# A nanobody against a CopG family transcriptional regulator

The surface this nanobody covers on its target, a CopG family transcriptional regulator from Neisseriales, is formed by two loops rich in alanine, proline and glycine, flanked by a helix and a strand. It offers small nonpolar groups and exposed backbone, with a lysine on either side.

Target sequence, possibly one domain of the protein: MKPAFQHLATATLFALSTAAWAGPQATLYKSPGCGCCGEHARYLEQQGWQIRQIESNDMSAIKTRYGTAAAPSCHTLVVGKYAIEGHVPVAAIDKLLKQQPKNVKAISAPGMPANSPGMGPYTPGTIDVVAVDAAGKVKPWGKF

Starting nanobody: EVQLVESGGGLVQAGGSLRLSCVASGIGSLTDYMAWYRQPPGNERDWVATIWGSMTYYADSVKGRFTVSRDNAKNTLYLQMNSLEPEDTATYYCWDLLRRIWGQGTLVTVSS

Modelled complex:
């Protein structure tokens, strides 16, 4: 005498569709206590970027390693194979990541322009950005 | 209108020293953001050094031998070049990165 007992297990698979923000991941190198560097990181995070901040006591070595020393600013952001030097508007970075130019190692907003993202009120179209190649040659990238 | 004028180039023996100057002339002054480049014969311009405020940066090939500095009272950028080698032979240019203007260049020849 058998009885076969079948369990009907209803497995409800809840696909949690909580997509993490899928923006670019980058590492930001800065001197200890650089407030404006952190504000630029926040500006990018508001655009969906995931930023890891690392303090360095030798930013000159960082800029040499990532190819930004010819057109330096206060911080160096590394995304993929590119470096982003200083308070660069996201539109300039988006152009770089879309175009993937082989003859560019970095883009820079040289110095700390007062109206650049993270320094003060940002006005699009007013920030000069330059491209830097592996030999340290500096060429226009655009005005963002 | 601002013009950049380099001087101090010449012929020097290997191991010697030279000091280059770059003076802003016309109406204006040096900006806070200046650089030196060099163009070896038959080659492209290569970055040498950048000065931004009090911060200085150097290409690996010149680090420890070259020093960039500025005298704001004289409106003059300097490049002190020590322990010169034949591979330092080039035309040296100053560059105002914010205005995007070049000087005319000064030739440095290092003989062995």

Numbering is sequential along each chain, not by an antibody scheme. The target's loops run from Ala69 to Cys74 and from Pro110 to Met112, and all three of the nanobody's binding loops (CDRs) touch them. The nanobody's framework also reaches the target's Gly136 and Lys137.

Every structure here is modeled, and every verdict on binding is computed rather than measured. Each step changes the nanobody and compares it with the baseline, the best design so far.

## Step 1: Trp52→Phe

The nanobody's Trp52, in CDR2, spans both target loops, touching Pro72, Ser73, Gly111 and Met112. When it becomes phenylalanine, the predicted binding weakens, and the baseline stands. Phe52 keeps three partners but loses Gly111, probably because a single ring covers less surface than tryptophan's two.

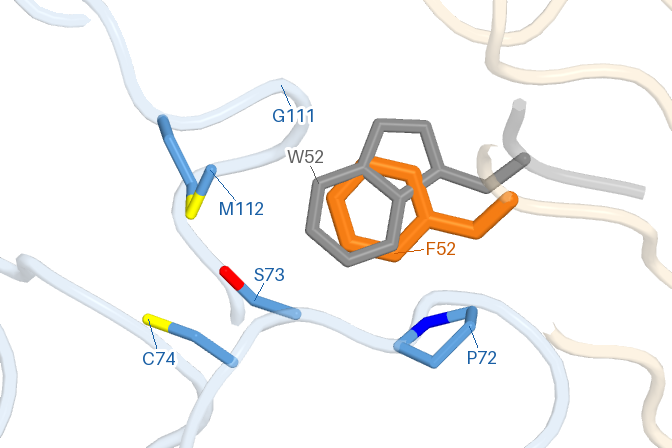
Trp52→Phe beside Pro72, Ser73, Cys74, Gly111 and Met112, with the old side chain gray, the new one orange and target residues blue. Only one of the repeated predictions is pictured each time, with dashes for its possible hydrogen bonds; some don't hold up in repeat predictions, and the text doesn't count them.

## Step 2: Leu30→Gly

Leu30, in CDR1, has no lasting contact with the target. The glycine variant is predicted to bind more tightly, and it becomes the baseline.

Gly30 makes no steady contact either. Elsewhere, the nanobody's Leu98 gains the target's Pro110, while its Tyr33 loses both packing and a backbone hydrogen bond with Ala71. Glycine permits backbone angles that leucine does not, so CDR1 may settle differently, but the contacts offer no clear explanation.

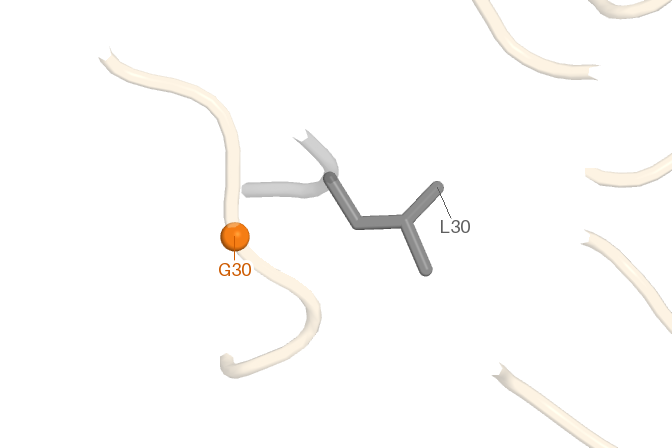
Leu30→Gly, with no target residue near enough to be drawn.

## Step 3: Trp52→Phe with Gly30 in place

Trp52 now touches the target's Cys74 as well as its four earlier partners. With phenylalanine here, affinity is predicted to fall sharply, and the change is dropped. The model finds no reliable placement for the variant, suggesting that this baseline leans heavily on the larger ring.

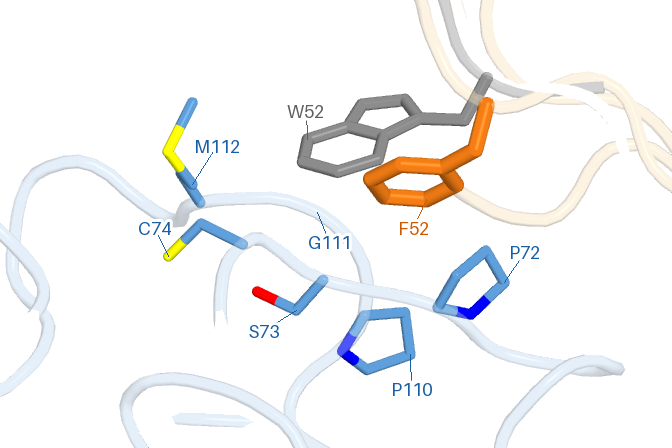
Trp52→Phe, laid onto the earlier pose, beside the target's Pro72, Ser73, Cys74 and Pro110 to Met112.

## Step 4: Tyr57→Phe and Leu98→Ile

Tyr57, in CDR2, bridges the target's helix (Ser60, Lys63) and first loop (Ala69, Pro72). Leu98, in CDR3, rests on Pro110. When both changes are applied, the computed binding weakens greatly, so neither is kept.

Phe57 loses Pro72, and Ile98 only grazes Gly111 and Met112. The nanobody's Trp95 and Leu97 also lose the target's Val138 and Pro110, respectively. Either the missing hydroxyl or isoleucine's branching near the backbone could be responsible.

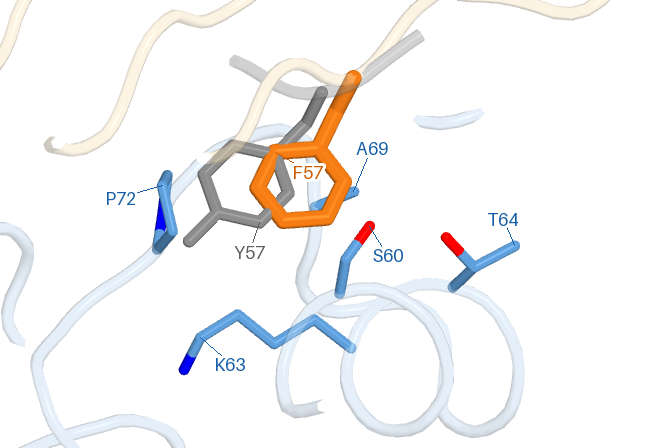
Tyr57→Phe beside the target's Ser60, Lys63, Thr64, Ala69 and Pro72.

## Step 5: Tyr33→Arg and Thr50→His

Tyr33, in CDR1, hydrogen-bonds to the backbone of the target's Pro72 and lies against Pro72, Pro110 and Gly111. Thr50, in CDR2, hydrogen-bonds to the Ala70 backbone and touches Ala70 and Pro72. The double variant is expected to bind far less tightly and is set aside.

No convincing complex emerges. Arginine brings charge to a nonpolar patch and histidine brings bulk to a close contact, so either might disturb the fit.

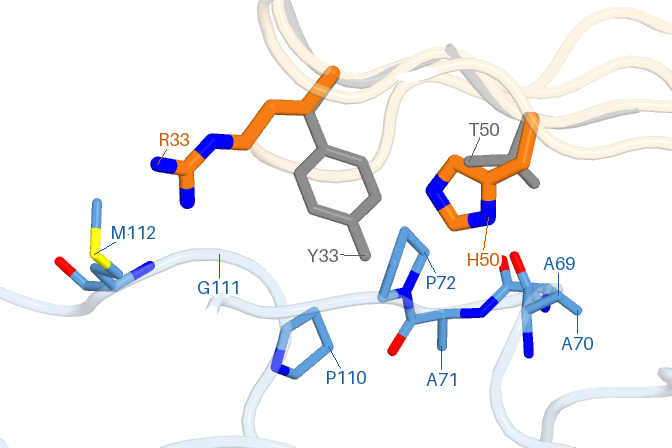
Tyr33→Arg and Thr50→His, laid onto the earlier pose, beside the target's Ala69 to Pro72 and Pro110 to Met112.

## Step 6: Trp52→Tyr

Trp52 still covers the target's Pro72, Ser73, Cys74, Gly111 and Met112. With tyrosine, the modeled affinity decreases, and the baseline is retained. Tyr52 gives up Cys74 and Met112, and the nanobody's Trp95 loses Val138. A hydroxyl seems a poor substitute for the second ring against these sulfur-containing residues.

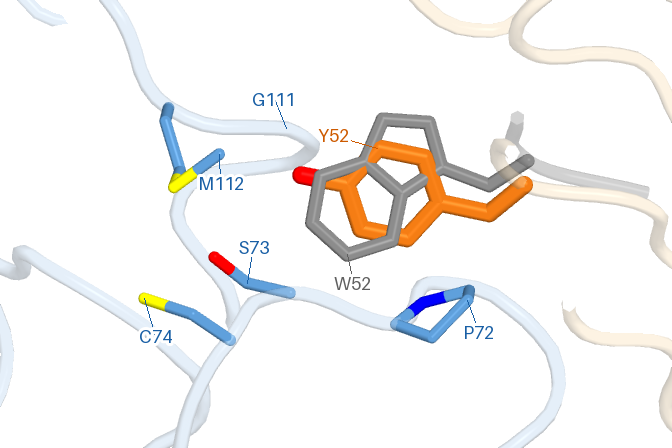
Tyr52 in place of Trp52, beside the target's Pro72, Ser73, Cys74, Gly111 and Met112.

## Step 7: Met55→Ser

Met55, in CDR2, makes no consistent contact with the target. When it is shortened to serine, the predicted binding weakens severely, and methionine stays. The variant has no dependable binding position. Contacts cannot account for this, though methionine may support the loop that carries the nanobody's Trp52 and Tyr57.

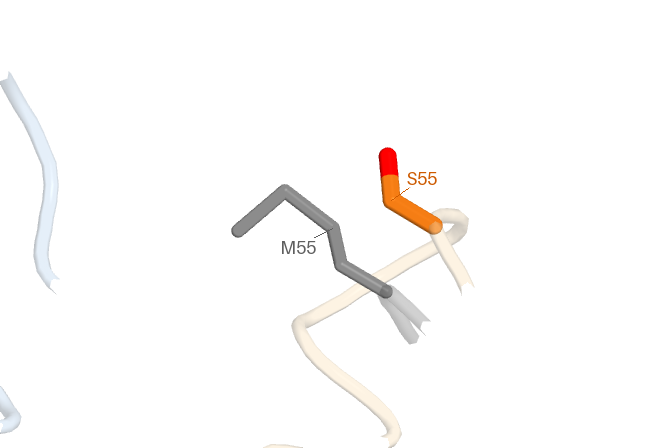
Met55→Ser, with no target residue within drawing range.

## Step 8: Tyr33→Phe and Trp52→Tyr

The nanobody's Tyr33 and Trp52 share the target's Pro72 and Gly111, and Tyr33 adds its backbone hydrogen bond. This variant is predicted to bind far less tightly than the baseline and is discarded.

Its placement on the target is uncertain. Tyr52 alone has a milder predicted cost, so Phe33 probably adds to it in this pairing. Its effect beside an intact Trp52 is unknown.

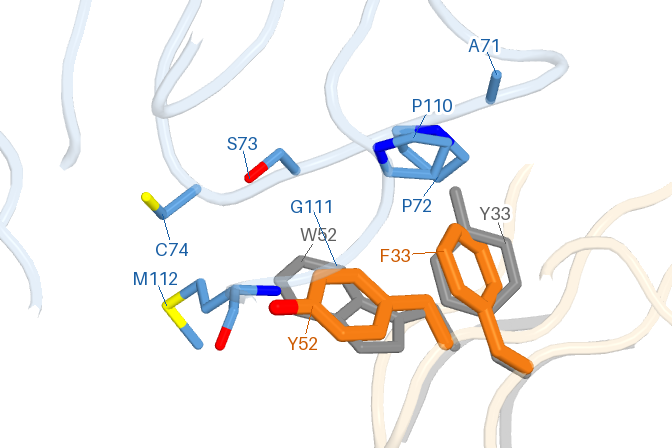
Tyr33→Phe and Trp52→Tyr beside the target's Ala71 to Cys74 and Pro110 to Met112.

## Step 9: Tyr57→Leu

Tyr57 lies across the target's Ser60, Lys63, Ala69 and Pro72. With leucine, affinity is expected to drop steeply, so tyrosine remains. The model cannot dock the variant with confidence. Leucine is shorter and lacks both the flat ring and the hydroxyl, and it may fail to bridge helix and loop.

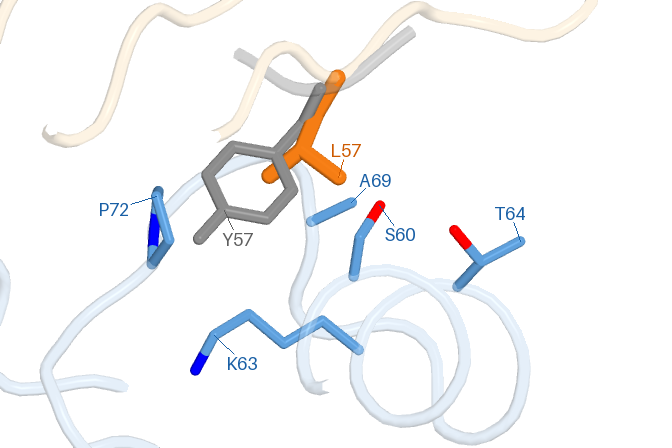
Tyr57→Leu beside the target's Ser60, Lys63, Thr64, Ala69 and Pro72.

## Step 10: Tyr33→Leu

Tyr33 touches the target's Pro72, Pro110 and Gly111 and hydrogen-bonds to the Pro72 backbone. When leucine replaces it, the modeled binding strengthens, and this variant becomes the baseline.

Leu33 keeps both prolines but gives up Gly111 and the hydrogen bond, while the nanobody's Arg100 gains the target's Pro140. A compact aliphatic side chain may fit the proline rings better than an aromatic one, and the hydrogen bond appears dispensable.

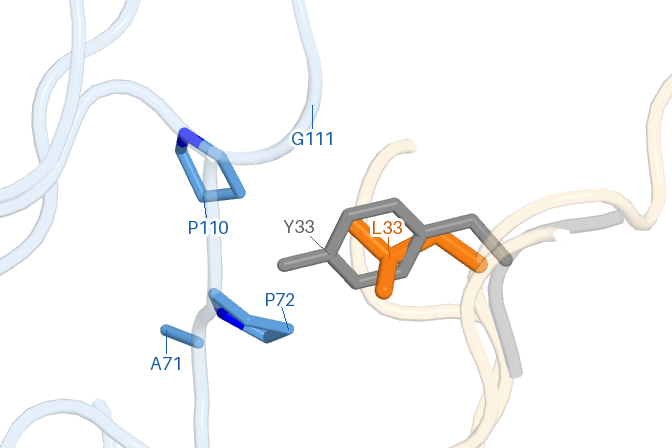
Tyr33→Leu beside the target's Ala71, Pro72, Pro110 and Gly111.

## Step 11: Leu97→Met

Leu97, in CDR3, sits against the target's Ala71 and Pro110. The methionine variant is predicted to bind about as tightly as the baseline, which is kept. Met97 touches the same pair, although the nanobody's Arg100 loses Pro140. This spot seems to accept either nonpolar side chain of similar size.

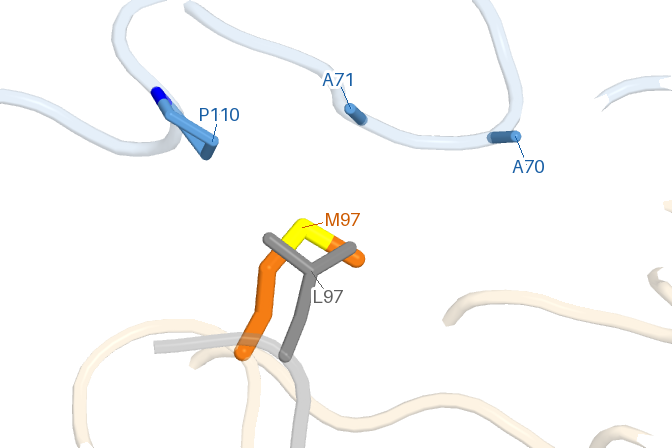
Leu97→Met beside the target's Ala70, Ala71 and Pro110.

## Step 12: Thr50→Val and Arg100→Ile

Thr50 hydrogen-bonds to the target's Ala70 and packs against it and Pro72, while Arg100, in CDR3, touches Pro140. With both changed, predicted affinity falls a long way, and neither change is adopted.

No trustworthy complex is found. Valine has threonine's shape without its hydroxyl, which makes the hydrogen bond a suspect, but Ile100 could also contribute.

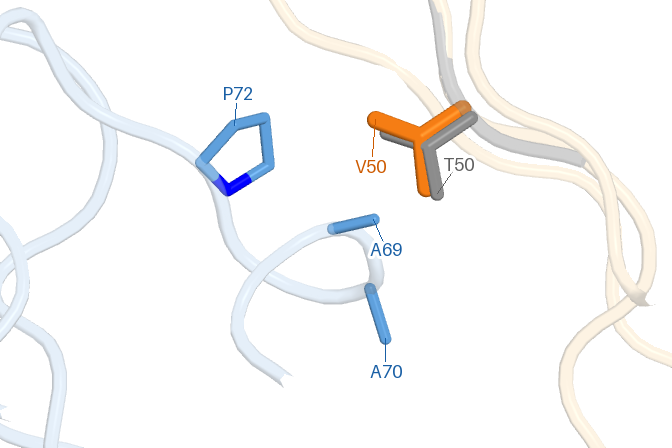
Thr50→Val beside the target's Ala69, Ala70 and Pro72.

## Step 13: Trp95→Tyr and Arg100→Leu

In the current baseline, Trp95 of CDR3 has no steady partner on the target, and Arg100 touches Pro140. When both changes are applied, binding is expected to strengthen, and the pair is carried forward.

Tyr95 meets the target's Val138, as does the nanobody's framework Tyr37. Leu100 lies against Asp128 and Val130, while the nanobody's Leu98 leaves Pro110. The two smaller side chains may let the nanobody sit closer to the target's strands and cover their valines, although this step cannot divide the credit.

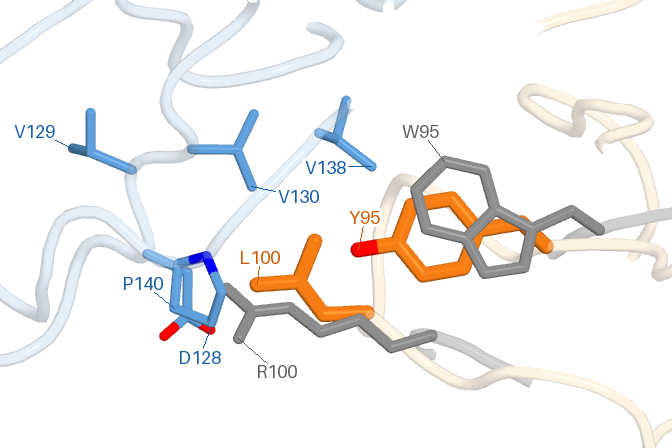
Trp95→Tyr and Arg100→Leu beside the target's Asp128, Val129, Val130, Val138 and Pro140.

## Step 14: Thr50→Leu

Thr50 still holds the target's Ala70 backbone and touches Ala70 and Pro72. Taken alone, the leucine variant is expected to bind far less tightly, and the baseline stands.

The model settles on no clear binding mode. Histidine and valine, each paired with another change, gave the same result. Threonine's combination of small size and a hydroxyl may be what this position needs.

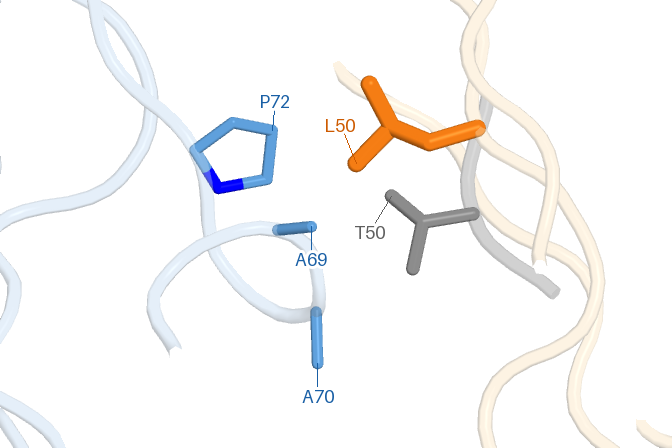
Thr50→Leu beside the target's Ala69, Ala70 and Pro72.

## Step 15: Met55→Arg

Met55 now just brushes the target's Ser60. With arginine, the computed affinity decreases sharply, and the change is dropped.

Arg55 forms a salt bridge with the target's Glu39, outside the original site, and the nanobody shifts position. The ion pair apparently does not make up for the altered fit. As with serine, losing methionine may unsettle CDR2.

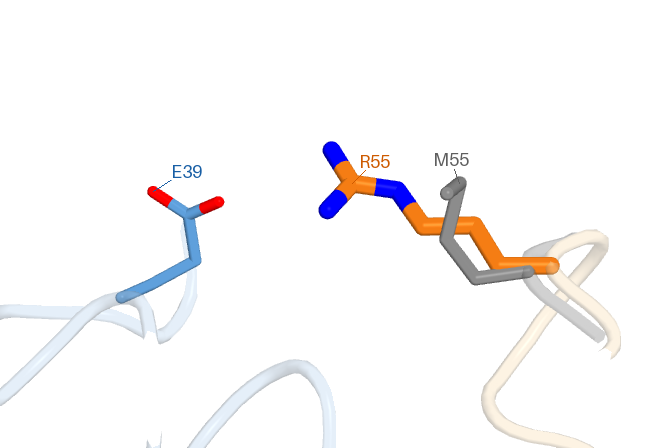
Met55→Arg beside the target's Glu39, with the old binder laid onto the new pose.

## Step 16: Tyr95→Trp

Tyr95 packs against the target's Val138. When tryptophan returns, with Leu100 retained, binding is predicted to weaken, so tyrosine stays.

Trp95 reaches Val138, but the nanobody's Tyr37 loses that residue and its Leu100 loses Val130. The larger ring may hold its neighbors away from the strands. This reversal supports a contribution from Tyr95 itself.

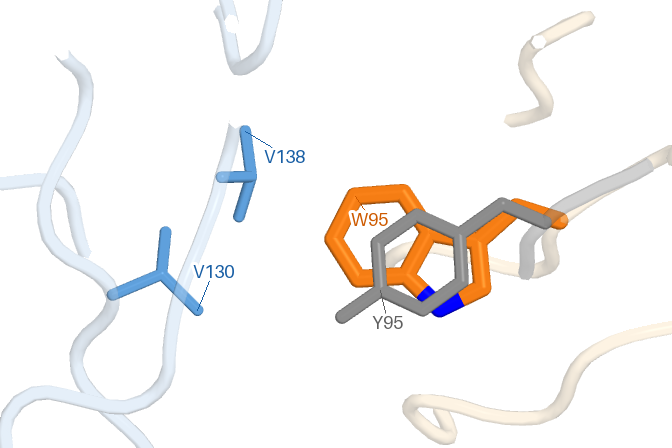
Tyr95→Trp beside the target's Val130 and Val138.

## Step 17: Trp52→Phe with Leu33, Tyr95 and Leu100 in place

Trp52 continues to touch the target's Pro72, Ser73, Cys74, Gly111 and Met112. The phenylalanine variant is expected to bind about as tightly as the baseline, which is retained.

Phe52 loses Cys74 and Met112, yet the predicted penalty of steps 1 and 3 is absent. The changes adopted since then may have made the interface less dependent on this ring. A substitution's effect can thus vary with the rest of the binder.

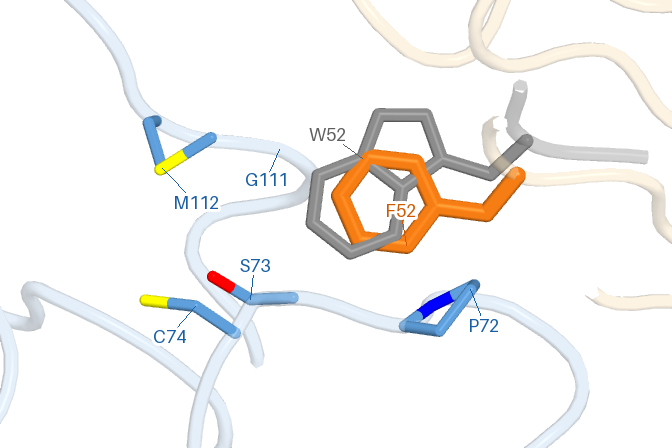
Trp52→Phe beside the target's Pro72, Ser73, Cys74, Gly111 and Met112.

## The resulting design

The best design is that of step 13, carrying Leu30→Gly, Tyr33→Leu, Trp95→Tyr and Arg100→Leu. It is predicted to bind far better than the starting nanobody, with a confidently modeled interface.

Final nanobody: EVQLVESGGGLVQAGGSLRLSCVASGIGSGTDLMAWYRQPPGNERDWVATIWGSMTYYADSVKGRFTVSRDNAKNTLYLQMNSLEPEDTATYYCYDLLRLIWGQGTLVTVSS

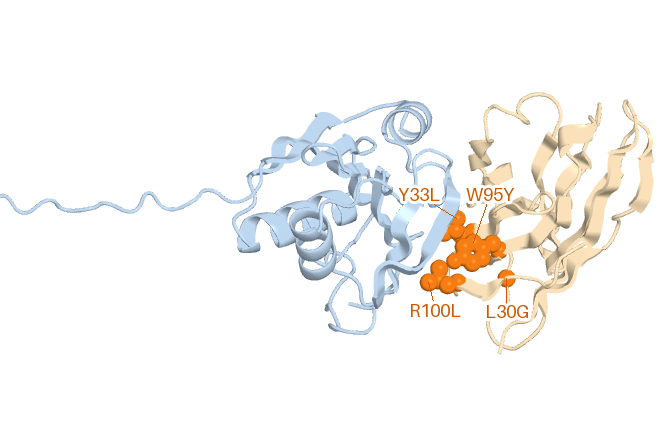
The final complex, with the target pale blue, the binder pale orange and the side chains that differ from the start as orange spheres.

## What this target asks of a binder

The predictions favor nonpolar cover for the target's two loops, centered on Pro72 and Pro110. On the nanobody, that means leucine at 33, leucine or methionine at 97, and an aromatic ring at 52, where tryptophan is the most dependable. They also favor Thr50, with its hydrogen bond to the target's Ala70 backbone, and Tyr57, bridging helix and loop.

Along the target's strands, the preferred pairing is Tyr95 against Val138 and Leu100 against Asp128 and Val130. The nanobody's framework, never varied here, completes the modeled interface: Tyr37 hydrogen-bonds to the Gly136 backbone and touches Val138, Trp47 covers Ala69, Ala70 and Gly136, and Glu44 and Asp46 meet Lys137, the latter through a salt bridge.

The nanobody's Gly30 and Met55 are also favored, despite little or no direct contact. The predictions argue against replacing Thr50 or Met55, putting leucine at 57, or using tryptophan at 95 alongside Leu100.